# Substitutions in an antibody Fv against a Methylorubrum DUF4258 protein

Target, a DUF4258 domain-containing protein from Methylorubrum (possibly one domain of it): MDTQSIDVSYQAEPGYDRLSDSEKAEVADRLGNPAAHPELHRHVADDRVLTRIGRTKRVLWTRSEDGRARILSVVDRAGL

Starting Fv: VH: EVQLVESGGGLVKPGGSLKLSCTASGFTFSDSYMSWVRQTPEKRLEWVAFISKDGSKQYYPDTVKGRFTISRDNAENTLYLQMSSLKSEDTAIYYCARRSPYGFDYWGLGTTLTVSS VL: DIQMTQSPSSLSASLGGRVTITCKASQDIIIFVAWYQHKPGKGPRLLIHYTTTLQPGIPSRFSGSGSGRDYSFSISNLEPEDVATYYCLQILEGYSFGAGTKLELK

A model of the two together, with the target as the first chain:
């Protein structure tokens, strides 16, 4: 049972683990279909994307070679 | 108050083995990601091991992979580092550290390993 | 591996003064930098994470800035307790510390 679109790096595990179930669902939705919410994604260097989650959170992620979204970091800070 | 107390350091000859322990208190140990970080005699800090909350996942840099094993006993609030095939380059102060999303947010005082002939 | 090049290796400054320490990453680490203070006989102390965010209880005379590959850490209004070695840490991929900067007072 793999989430087809999400892979969490070991670096990101502590931050991802602190997300609520609704925030984790939001991550899966927004990273799985980024075109549906273009205003929530900011492209940064090297094919990396910073995506808004909830009110204060950001997820740094990239699209890996297998097509899944790989979470590199989870940030709980407004204005990133 | 959060406390991390390392023990088990000492003098070991090259090729030897040693097991470090870290006793944790003041927080829910089983809910925390834990790590070992060392400071070399040249005062460089190097991360050497990371373990998940339930102990099921362990991660190492290439410099120690295959020689060091991190483990934990959540019932005893204790973190371990089993070191083998020790080299002079492993001489360091070894710190037990709690991992957070922000890096290593609490550290012990360290225990010293010296690897010398 | 991401390398962090920290400068200077040591510095000396007067009480009440200001110092700045820099770290340059070998690749873009976006903002994923932490800064640590380390005094002999103690464990390192986390001061700043994500480039600019002060940890609870850390005085505002400590500050950080930067982006991309280039990051800075400053202490203003230097006090005697600021004598320590300071390290940057990247936390984007793996964990790479800078070599440290030893701060002394004149």
């Amino acid at each position: 049972m793999d989430t087809q679109s999400i892979d969490v790096s070991y670096q990101a595990e502590p931050g991802y683990d602190r997300l609520s179930d609704s925030e984790k669902a939001e991550v899966a939705d927004r990273l799985g279909n980024p075109a549906a919410h273009p205003e929530l994604h900011r492209h940064v260097a090297d094919d990396r994307v910073l995506t808004r989650i909830g009110r204060t959170k950001r997820v740094l992620w990239t699209r890996s070679e297998d097509g899944r979204a790989r979470i590199l970091s989870v940030v709980d800070r407004a204005g990133l | 108050e959060v406390q991390l107390v390392e023990s088990g350091g000492g003098l070991v000859k090259p090729g030897g083995s040693l097991k470090l322990s870290c006793t944790a208190s003041g927080f829910t140990f089983s809910d925390s990601y834990m790590s070992w970080v060392r400071q070399t005699p040249e005062k460089r800090l190097e991360w050497v091991a990371f373990i998940s909350k339930d102990g099921s996942k362990q991660y190492y840099p290439d410099t120690v992979k295959g020689r060091f094993t991190i483990s934990r006993d959540n019932a005893e609030n204790t973190l371990y580092l089993q070191m083998s095939s020790l080299k002079s380059e492993d001489t360091a102060i070894y710190y037990c550290a709690r991992r957070s999303p922000y890096g290593f947010d609490y550290w012990g005082l360290g225990t010293t390993l010296t690897v010398s002939s | 591996d991401i390398q962090m090049t920290q400068s200077p290796s040591s510095l000396s400054a007067s009480l009440g003064g200001r110092v700045t320490i820099t770290c340059k990453a070998s690749q873009d680490i976006i903002i994923f930098v932490a800064w640590y203070q380390h005094k002999p006989g103690k464990g390192p102390r986390l001061l700043i994470h994500y480039t600019t965010t002060l940890q609870p209880g850390i005085p505002s005379r400590f500050s950080g800035s930067g982006s991309g590959r280039d990051y800075s850490f400053s202490i203003s209004n230097l006090e005697p307790e600021d004598v320590a070695t300071y390290y940057c840490l990247q936390i984007l991929e793996g964990y790479s510390f800078g070599a440290g900067t030893k701060l002394e007072l004149k």

The site combines a helical stretch of the target, from Tyr10 to Arg18, with strand residues such as Arg48, Leu60, Ser73 and Val75 and loop residues such as Arg77 and Leu80. All structures and binding outcomes here come from computation, not measurement.

Numbering is sequential along each chain. Binder residues are labelled VH or VL, and unlabelled residues are the target's. Each candidate is built on, and compared with, the best design so far, called the parent sequence.

## The CDR3 loops and the helical stretch

The first candidate changes VH serine 100 to glycine, VL isoleucine 91 to aspartate and VL glycine 94 to serine. The original residues only graze the target, VH Ser100 at Pro14 and Arg18, and the VL pair around Tyr10 and Gln11. Relative to the parent sequence, the set seems to disfavor predicted complex formation. VL Ser94 gains a hydrogen bond to Tyr10, but VL Glu93 loses its salt bridge to Arg48. VL Asp91 adds a charge with no evident target partner, one possible cost among these substitutions.

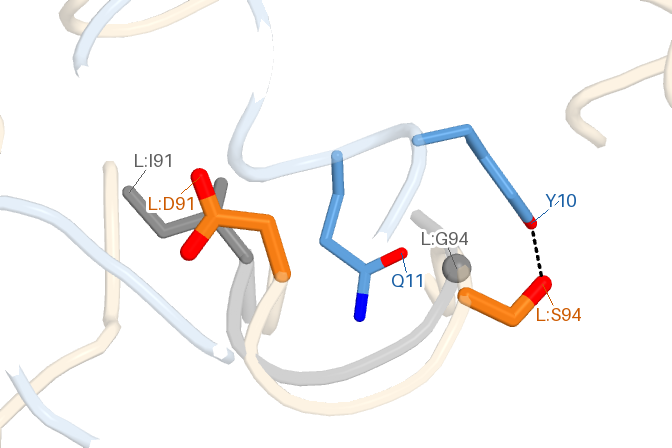
VL glycine 94 to serine and isoleucine 91 to aspartate near Tyr10 and Gln11, with old side chains gray, new ones orange and target residues blue. Each close-up shows one of several predicted models, with close polar atoms joined by dashes; a bond that most other predictions lack is treated as absent in the text.

Here VH arginine 99 to leucine is examined. The arginine lies against Pro14 and hydrogen-bonds to the Gln11 backbone. Predicted binding is enhanced, and this candidate becomes the parent sequence. Leucine gives up the hydrogen bond and keeps the Pro14 contact. A nonpolar side chain probably suits the proline ring while avoiding the cost of partly burying a charge.

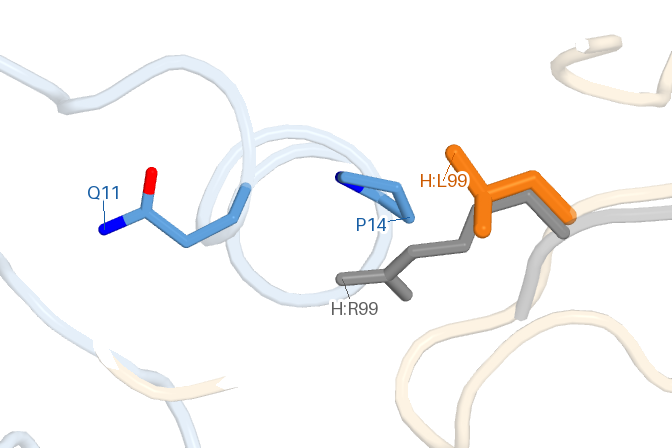
VH arginine 99 to leucine, with Gln11 and Pro14.

## The CDR2 loops and the charges along the site

VH lysine 57 to isoleucine is paired with VL tyrosine 50 to lysine. VH Lys57 forms a salt bridge with Glu13, and VL Tyr50 rests on Val75. The predicted affinity trails that of the parent sequence. VH Ile57 hardly reaches Glu13, while VL Lys50 turns to Leu80 and the Ala78 backbone. Losing either the charge pair or the aromatic cover on Val75 could explain the decline.

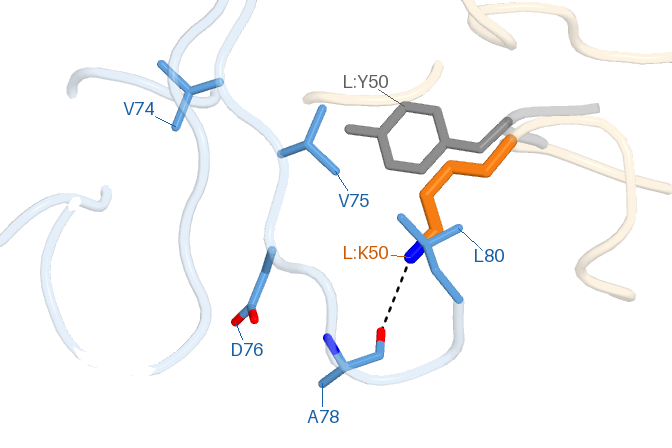
VL tyrosine 50 to lysine, with Val74, Val75, Asp76, Ala78 and Leu80.

Next comes VH proline 101 to glutamate, at a position that sits against Pro14, Gly15 and Arg18. For this substitution, modelled binding is steady, and the parent sequence is kept. The glutamate forms a salt bridge with Arg18 but leaves Pro14, and the bridge from VL Glu93 to Arg48 disappears. Gains and losses plausibly cancel.

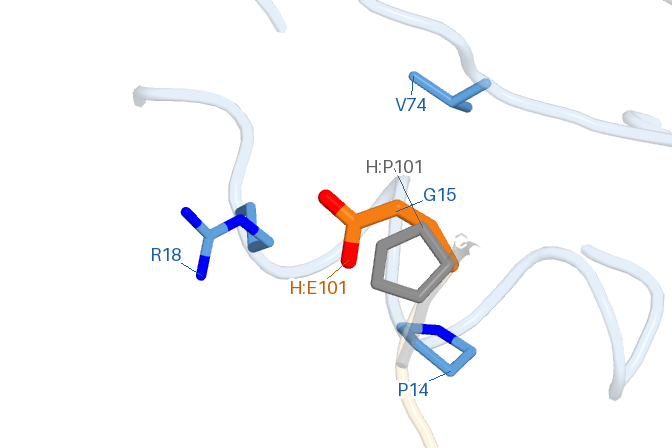
VH proline 101 to glutamate, with Pro14, Gly15, Arg18 and Val74.

The next candidate combines VH tyrosine 33 to asparagine with VH proline 101 to lysine. The tyrosine covers Glu13, Pro14 and Asp17, and the proline adjoins it on the helix, reaching Arg18. The variant looks, in prediction, like a far worse binder than the parent sequence. No reliable pose emerges, so its contacts are unknown. Removing a broad ring and placing a positive charge near Arg18 are both plausible causes.

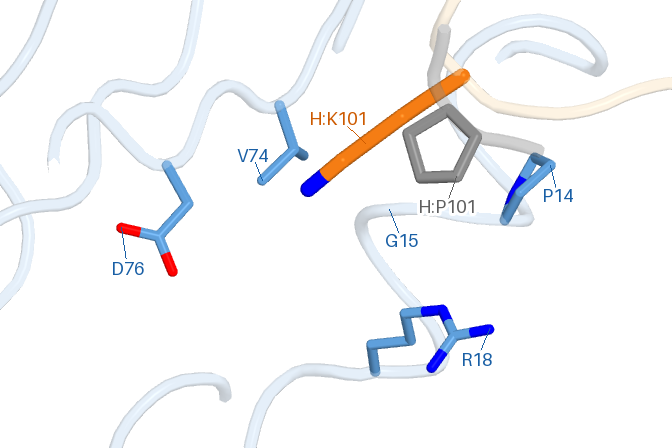
VH proline 101 to lysine, with Pro14, Gly15, Arg18, Val74 and Asp76.

VH proline 101 to glutamate returns, now with VL threonine 52 to aspartate. The proline contacts Pro14, Gly15 and Arg18, while the threonine has no consistent target contact. Our model estimates that the pair boosts binding, and both substitutions enter the parent sequence. VH Glu101 pairs with Arg18 and VL Asp52 with Arg77, which also gains contacts from VL Ile31 and VL Tyr50. Since the glutamate alone is neutral, the aspartate likely makes the difference, on its own or in combination.

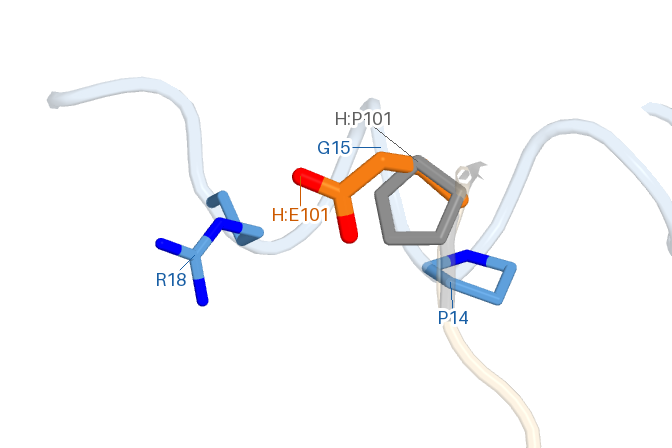
VH proline 101 to glutamate, with Pro14, Gly15 and Arg18.

## Around Tyr10 and Gln11

VL tyrosine 95 to methionine replaces a ring that lies against both Tyr10 and Gln11. Relative to the parent sequence, it seems to disfavor complex formation in the model. Methionine retains only the Tyr10 contact. A flexible chain probably covers these neighboring residues less well than a flat ring does.

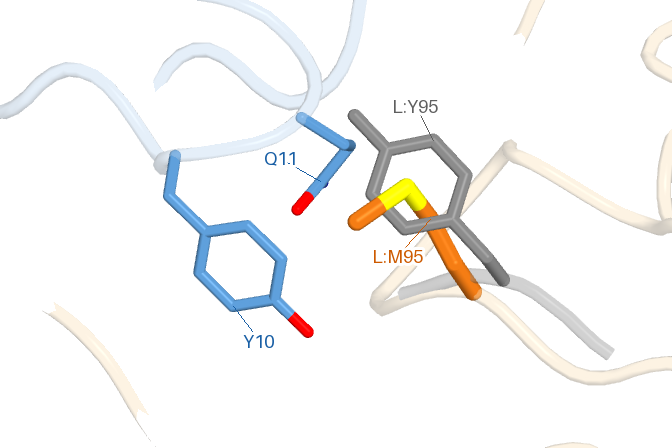
VL tyrosine 95 to methionine, with Tyr10 and Gln11.

Here VH tyrosine 59 to asparagine is examined, at another ring that touches Tyr10. Predicted binding is essentially unaffected, and the substitution is not retained. Asparagine still contacts Tyr10, while hydrogen bonds elsewhere rearrange. This position apparently does not need an aromatic side chain.

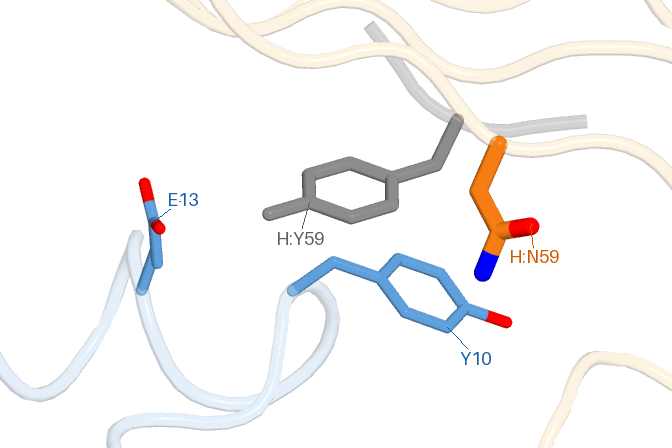
VH tyrosine 59 to asparagine, with Tyr10 and Glu13.

VL glycine 94 to alanine adds a methyl group to a residue whose backbone hydrogen-bonds to Gln11. The computed affinity roughly equals that of the parent sequence, which stays in place. Alanine loses that bond and only brushes Tyr10 and Gln11, suggesting that the bond contributes little and a small side chain fits.

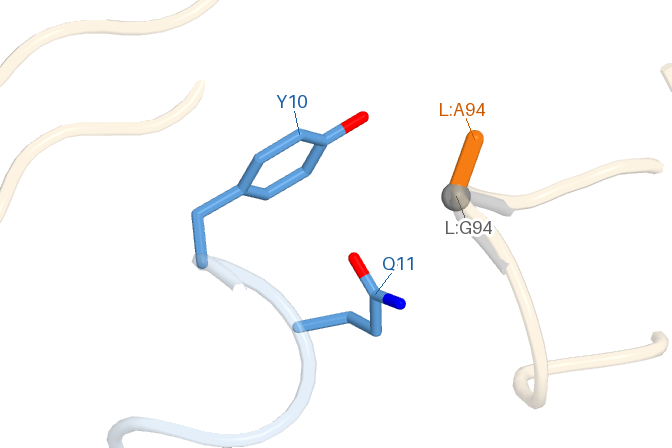
VL glycine 94 to alanine, with Tyr10 and Gln11.

## VL CDR1 and the strands

VL isoleucine 30 to leucine alters a side chain resting on Val44. For this substitution, predicted binding is lower. Leucine keeps Val44 and also reaches Leu60, so the contacts do not explain the decline. Isoleucine's branching near the backbone may better support the loop's shape.

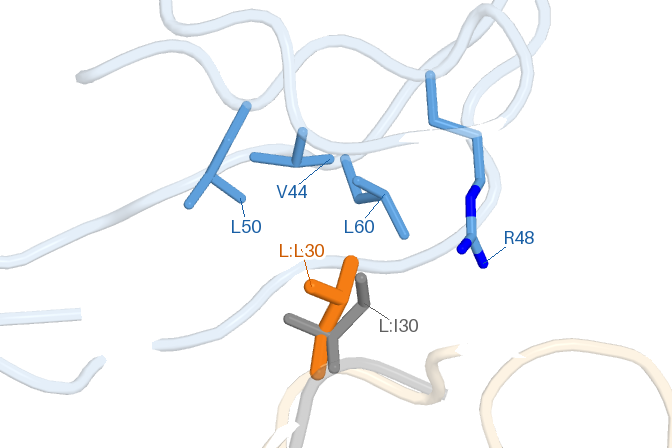
VL isoleucine 30 to leucine, with Val44, Arg48, Leu50 and Leu60.

VL phenylalanine 32 to tryptophan comes with VL tyrosine 95 to phenylalanine. The former position contacts Ser73 and Val75, the latter Tyr10 and Gln11. The modelled variant looks like neither a better nor a worse binder than the parent sequence and is set aside. VL Trp32 adds a Leu60 contact and a hydrogen bond to Ser73, without net benefit. VL Phe95 preserves both of the tyrosine's contacts, suggesting that the hydroxyl is dispensable.

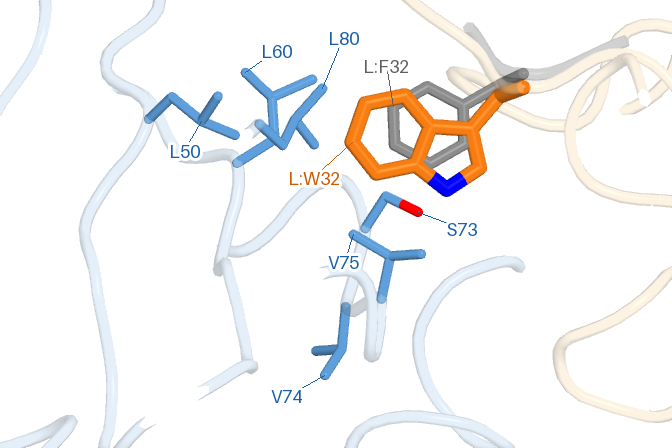
VL phenylalanine 32 to tryptophan, with Leu60, Ser73, Val75 and their neighbors.

## VL CDR3 and VH CDR1 at the helix

The next candidate changes VL isoleucine 91 to aspartate, VL glutamate 93 to proline and VL glycine 94 to serine. The first two lightly touch Gln11, the glutamate also skims Arg48, and the glycine's backbone bonds to Gln11. Our model estimates that the set greatly diminishes binding. It yields no trustworthy pose. Proline may distort the loop, but the other two substitutions also appear in the first candidate, so the cause cannot be assigned.

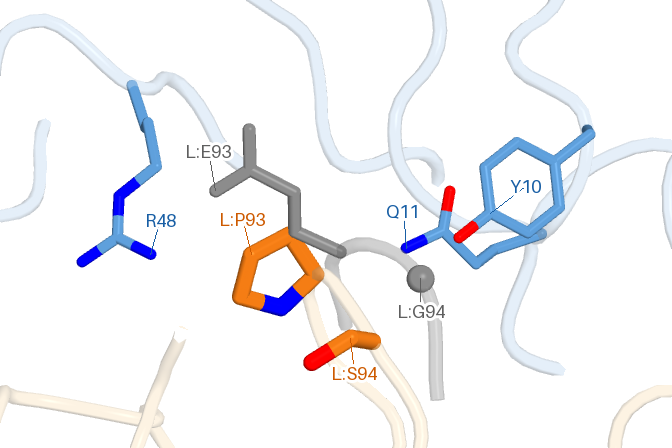
VL glutamate 93 to proline and glycine 94 to serine, with Tyr10, Gln11 and Arg48.

VH tyrosine 33 to leucine is tried alone, replacing the ring over Glu13, Pro14 and Asp17. Relative to the parent sequence, it seems to strongly disfavor predicted complex formation. The complex cannot be placed with confidence. Hydrophobicity alone is apparently insufficient, and the tyrosine's broad face and polar tip probably suit a proline flanked by acids. The earlier asparagine candidate fits this reading.

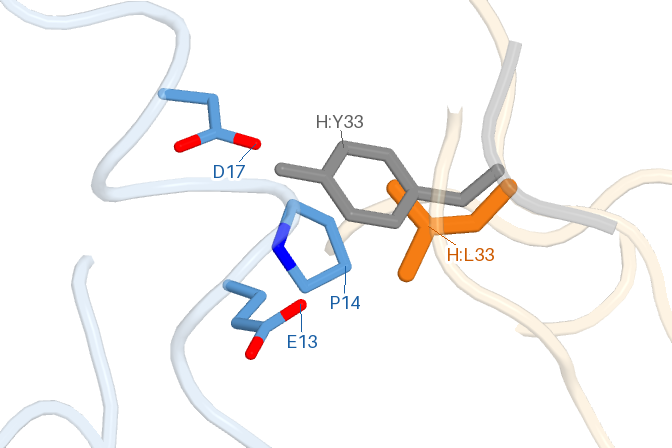
VH tyrosine 33 to leucine, with Glu13, Pro14 and Asp17.

Here VL tyrosine 95 to serine is examined, again at the ring against Tyr10 and Gln11. Computed binding is diminished. Serine hydrogen-bonds to Tyr10 through both side chain and backbone but loses the ring's packing. As with methionine, the likely cost is the missing aromatic surface, which these polar bonds do not replace.

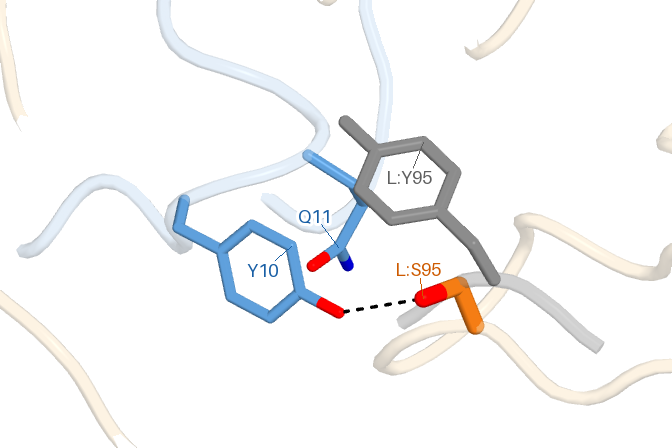
VL tyrosine 95 to serine, with Tyr10 and Gln11.

## The target's arginines and Glu13

VL glutamine 27 to arginine accompanies VL aspartate 52 to glutamate. The glutamine hydrogen-bonds to Arg48, and the aspartate pairs with Arg77. The predicted affinity about equals that of the parent sequence, so neither is kept. VL Glu52 maintains the salt bridge, suggesting that either acid serves. VL Arg27 brings a like charge close to Arg48 without evident penalty, perhaps because solvent screens it.

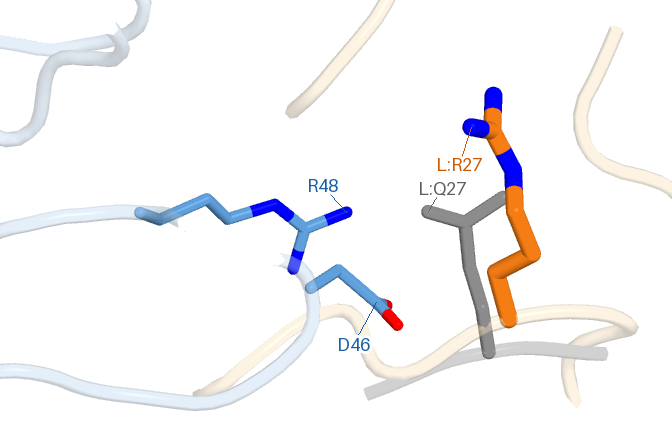
VL glutamine 27 to arginine, with Asp46 and Arg48.

VH lysine 57 to arginine is combined with VH glutamate 101 to proline, a reversion. The existing residues form salt bridges with Glu13 and Arg18, respectively. For this pair, modelled binding is steady, and the parent sequence stands. VH Arg57 keeps the Glu13 bridge, and VH Pro101 again nestles against Pro14, Gly15 and Arg18. At VH position 101, packing and charge pairing once more appear interchangeable.

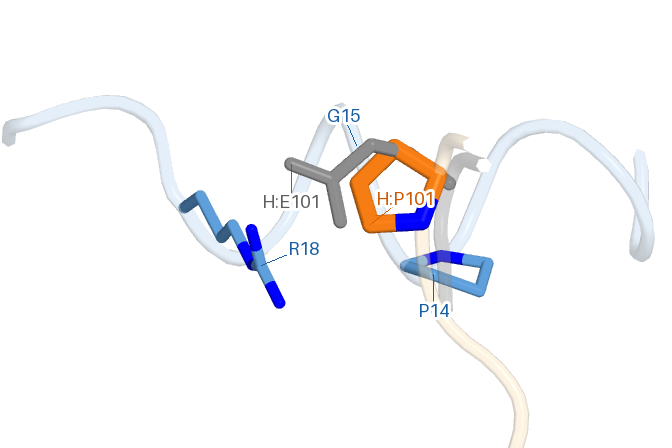
VH glutamate 101 to proline, with Pro14, Gly15 and Arg18.

## VH CDR2 and the VL contact surface

This candidate changes VH glutamine 58 to lysine, VL phenylalanine 32 to leucine and VL tyrosine 95 to phenylalanine. VH Gln58 has no stable target contact, VL Phe32 lies on Ser73 and Val75, and VL Tyr95 on Tyr10 and Gln11. The variant looks, in prediction, like a better binder than the parent sequence and replaces it. VH Lys58 also makes no lasting contact, VL Leu32 keeps only Ser73, and VL Phe95 holds both partners. VL Leu92 now reaches Leu72, so the smaller VL Leu32 may let the loops settle differently. The contacts offer no clear explanation, and no single substitution can be credited.

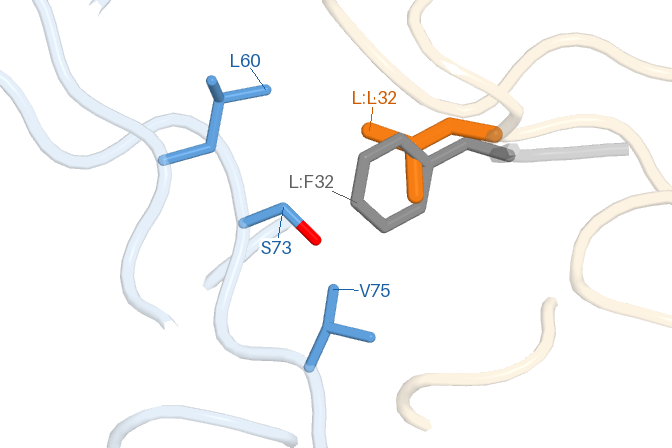
VL phenylalanine 32 to leucine, with Leu60, Ser73 and Val75.

VH tyrosine 59 to glycine is paired with VL isoleucine 31 to leucine. The tyrosine touches Tyr10, and the isoleucine Arg77 and Leu80. Our model estimates that binding does not appreciably change, and neither is adopted. VH Gly59 only skims Tyr10, and VL Leu31 has no persistent contact. VH Lys57 newly reaches Tyr10 and the Val8 backbone, which may compensate.

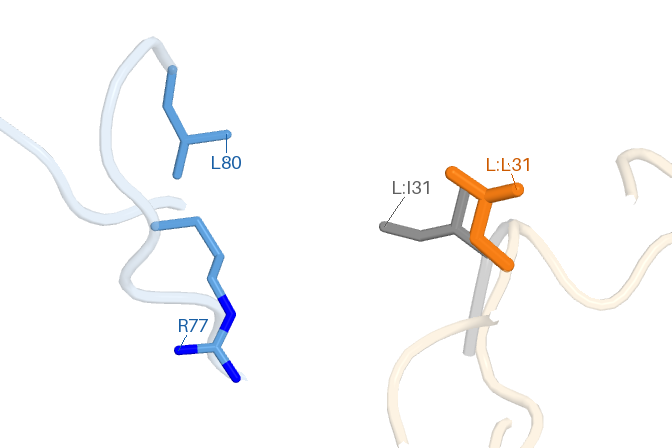
VL isoleucine 31 to leucine, with Arg77 and Leu80.

## The resulting Fv and what the target favors

The best design carries VH Lys58, Leu99 and Glu101 together with VL Leu32, Asp52 and Phe95. It is predicted to bind far better than the starting Fv, with a confidently modelled interface.

Final Fv: VH: EVQLVESGGGLVKPGGSLKLSCTASGFTFSDSYMSWVRQTPEKRLEWVAFISKDGSKKYYPDTVKGRFTISRDNAENTLYLQMSSLKSEDTAIYYCARLSEYGFDYWGLGTTLTVSS VL: DIQMTQSPSSLSASLGGRVTITCKASQDIIILVAWYQHKPGKGPRLLIHYTDTLQPGIPSRFSGSGSGRDYSFSISNLEPEDVATYYCLQILEGFSFGAGTKLELK

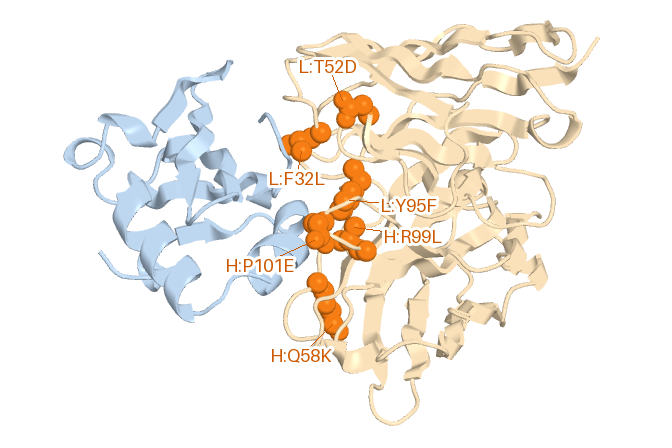
The whole final complex, with the target pale blue, the binder pale orange and side chains that differ from the start as orange spheres.

On the helical stretch, the predictions favor shaped, largely nonpolar contacts: tyrosine at VH 33 over Glu13, Pro14 and Asp17, leucine at VH 99 against Pro14, and an aromatic ring at VL 95 against Tyr10 and Gln11. On the strands they prefer isoleucine to leucine at VL 30, while VL 32 needs no large ring.

Around these contacts, the favored designs match the target's charges, with an acid at VL 52 for Arg77 and a base at VH 57 for Glu13. VH Lys53 also pairs with Asp17, though it is never varied. VH 101 accepts glutamate or proline beside Arg18, and VH 59 tolerates much smaller residues.

The predictions argue against replacing VH Tyr33 with leucine or removing the ring at VL 95. Other liabilities are seen only in combinations and are less certain: asparagine at VH 33, lysine at VH 101 or VL 50, isoleucine at VH 57, and aspartate 91, proline 93 or serine 94 in VL CDR3. An added hydrogen bond or salt bridge does not by itself ensure better predicted binding, especially when it costs existing packing.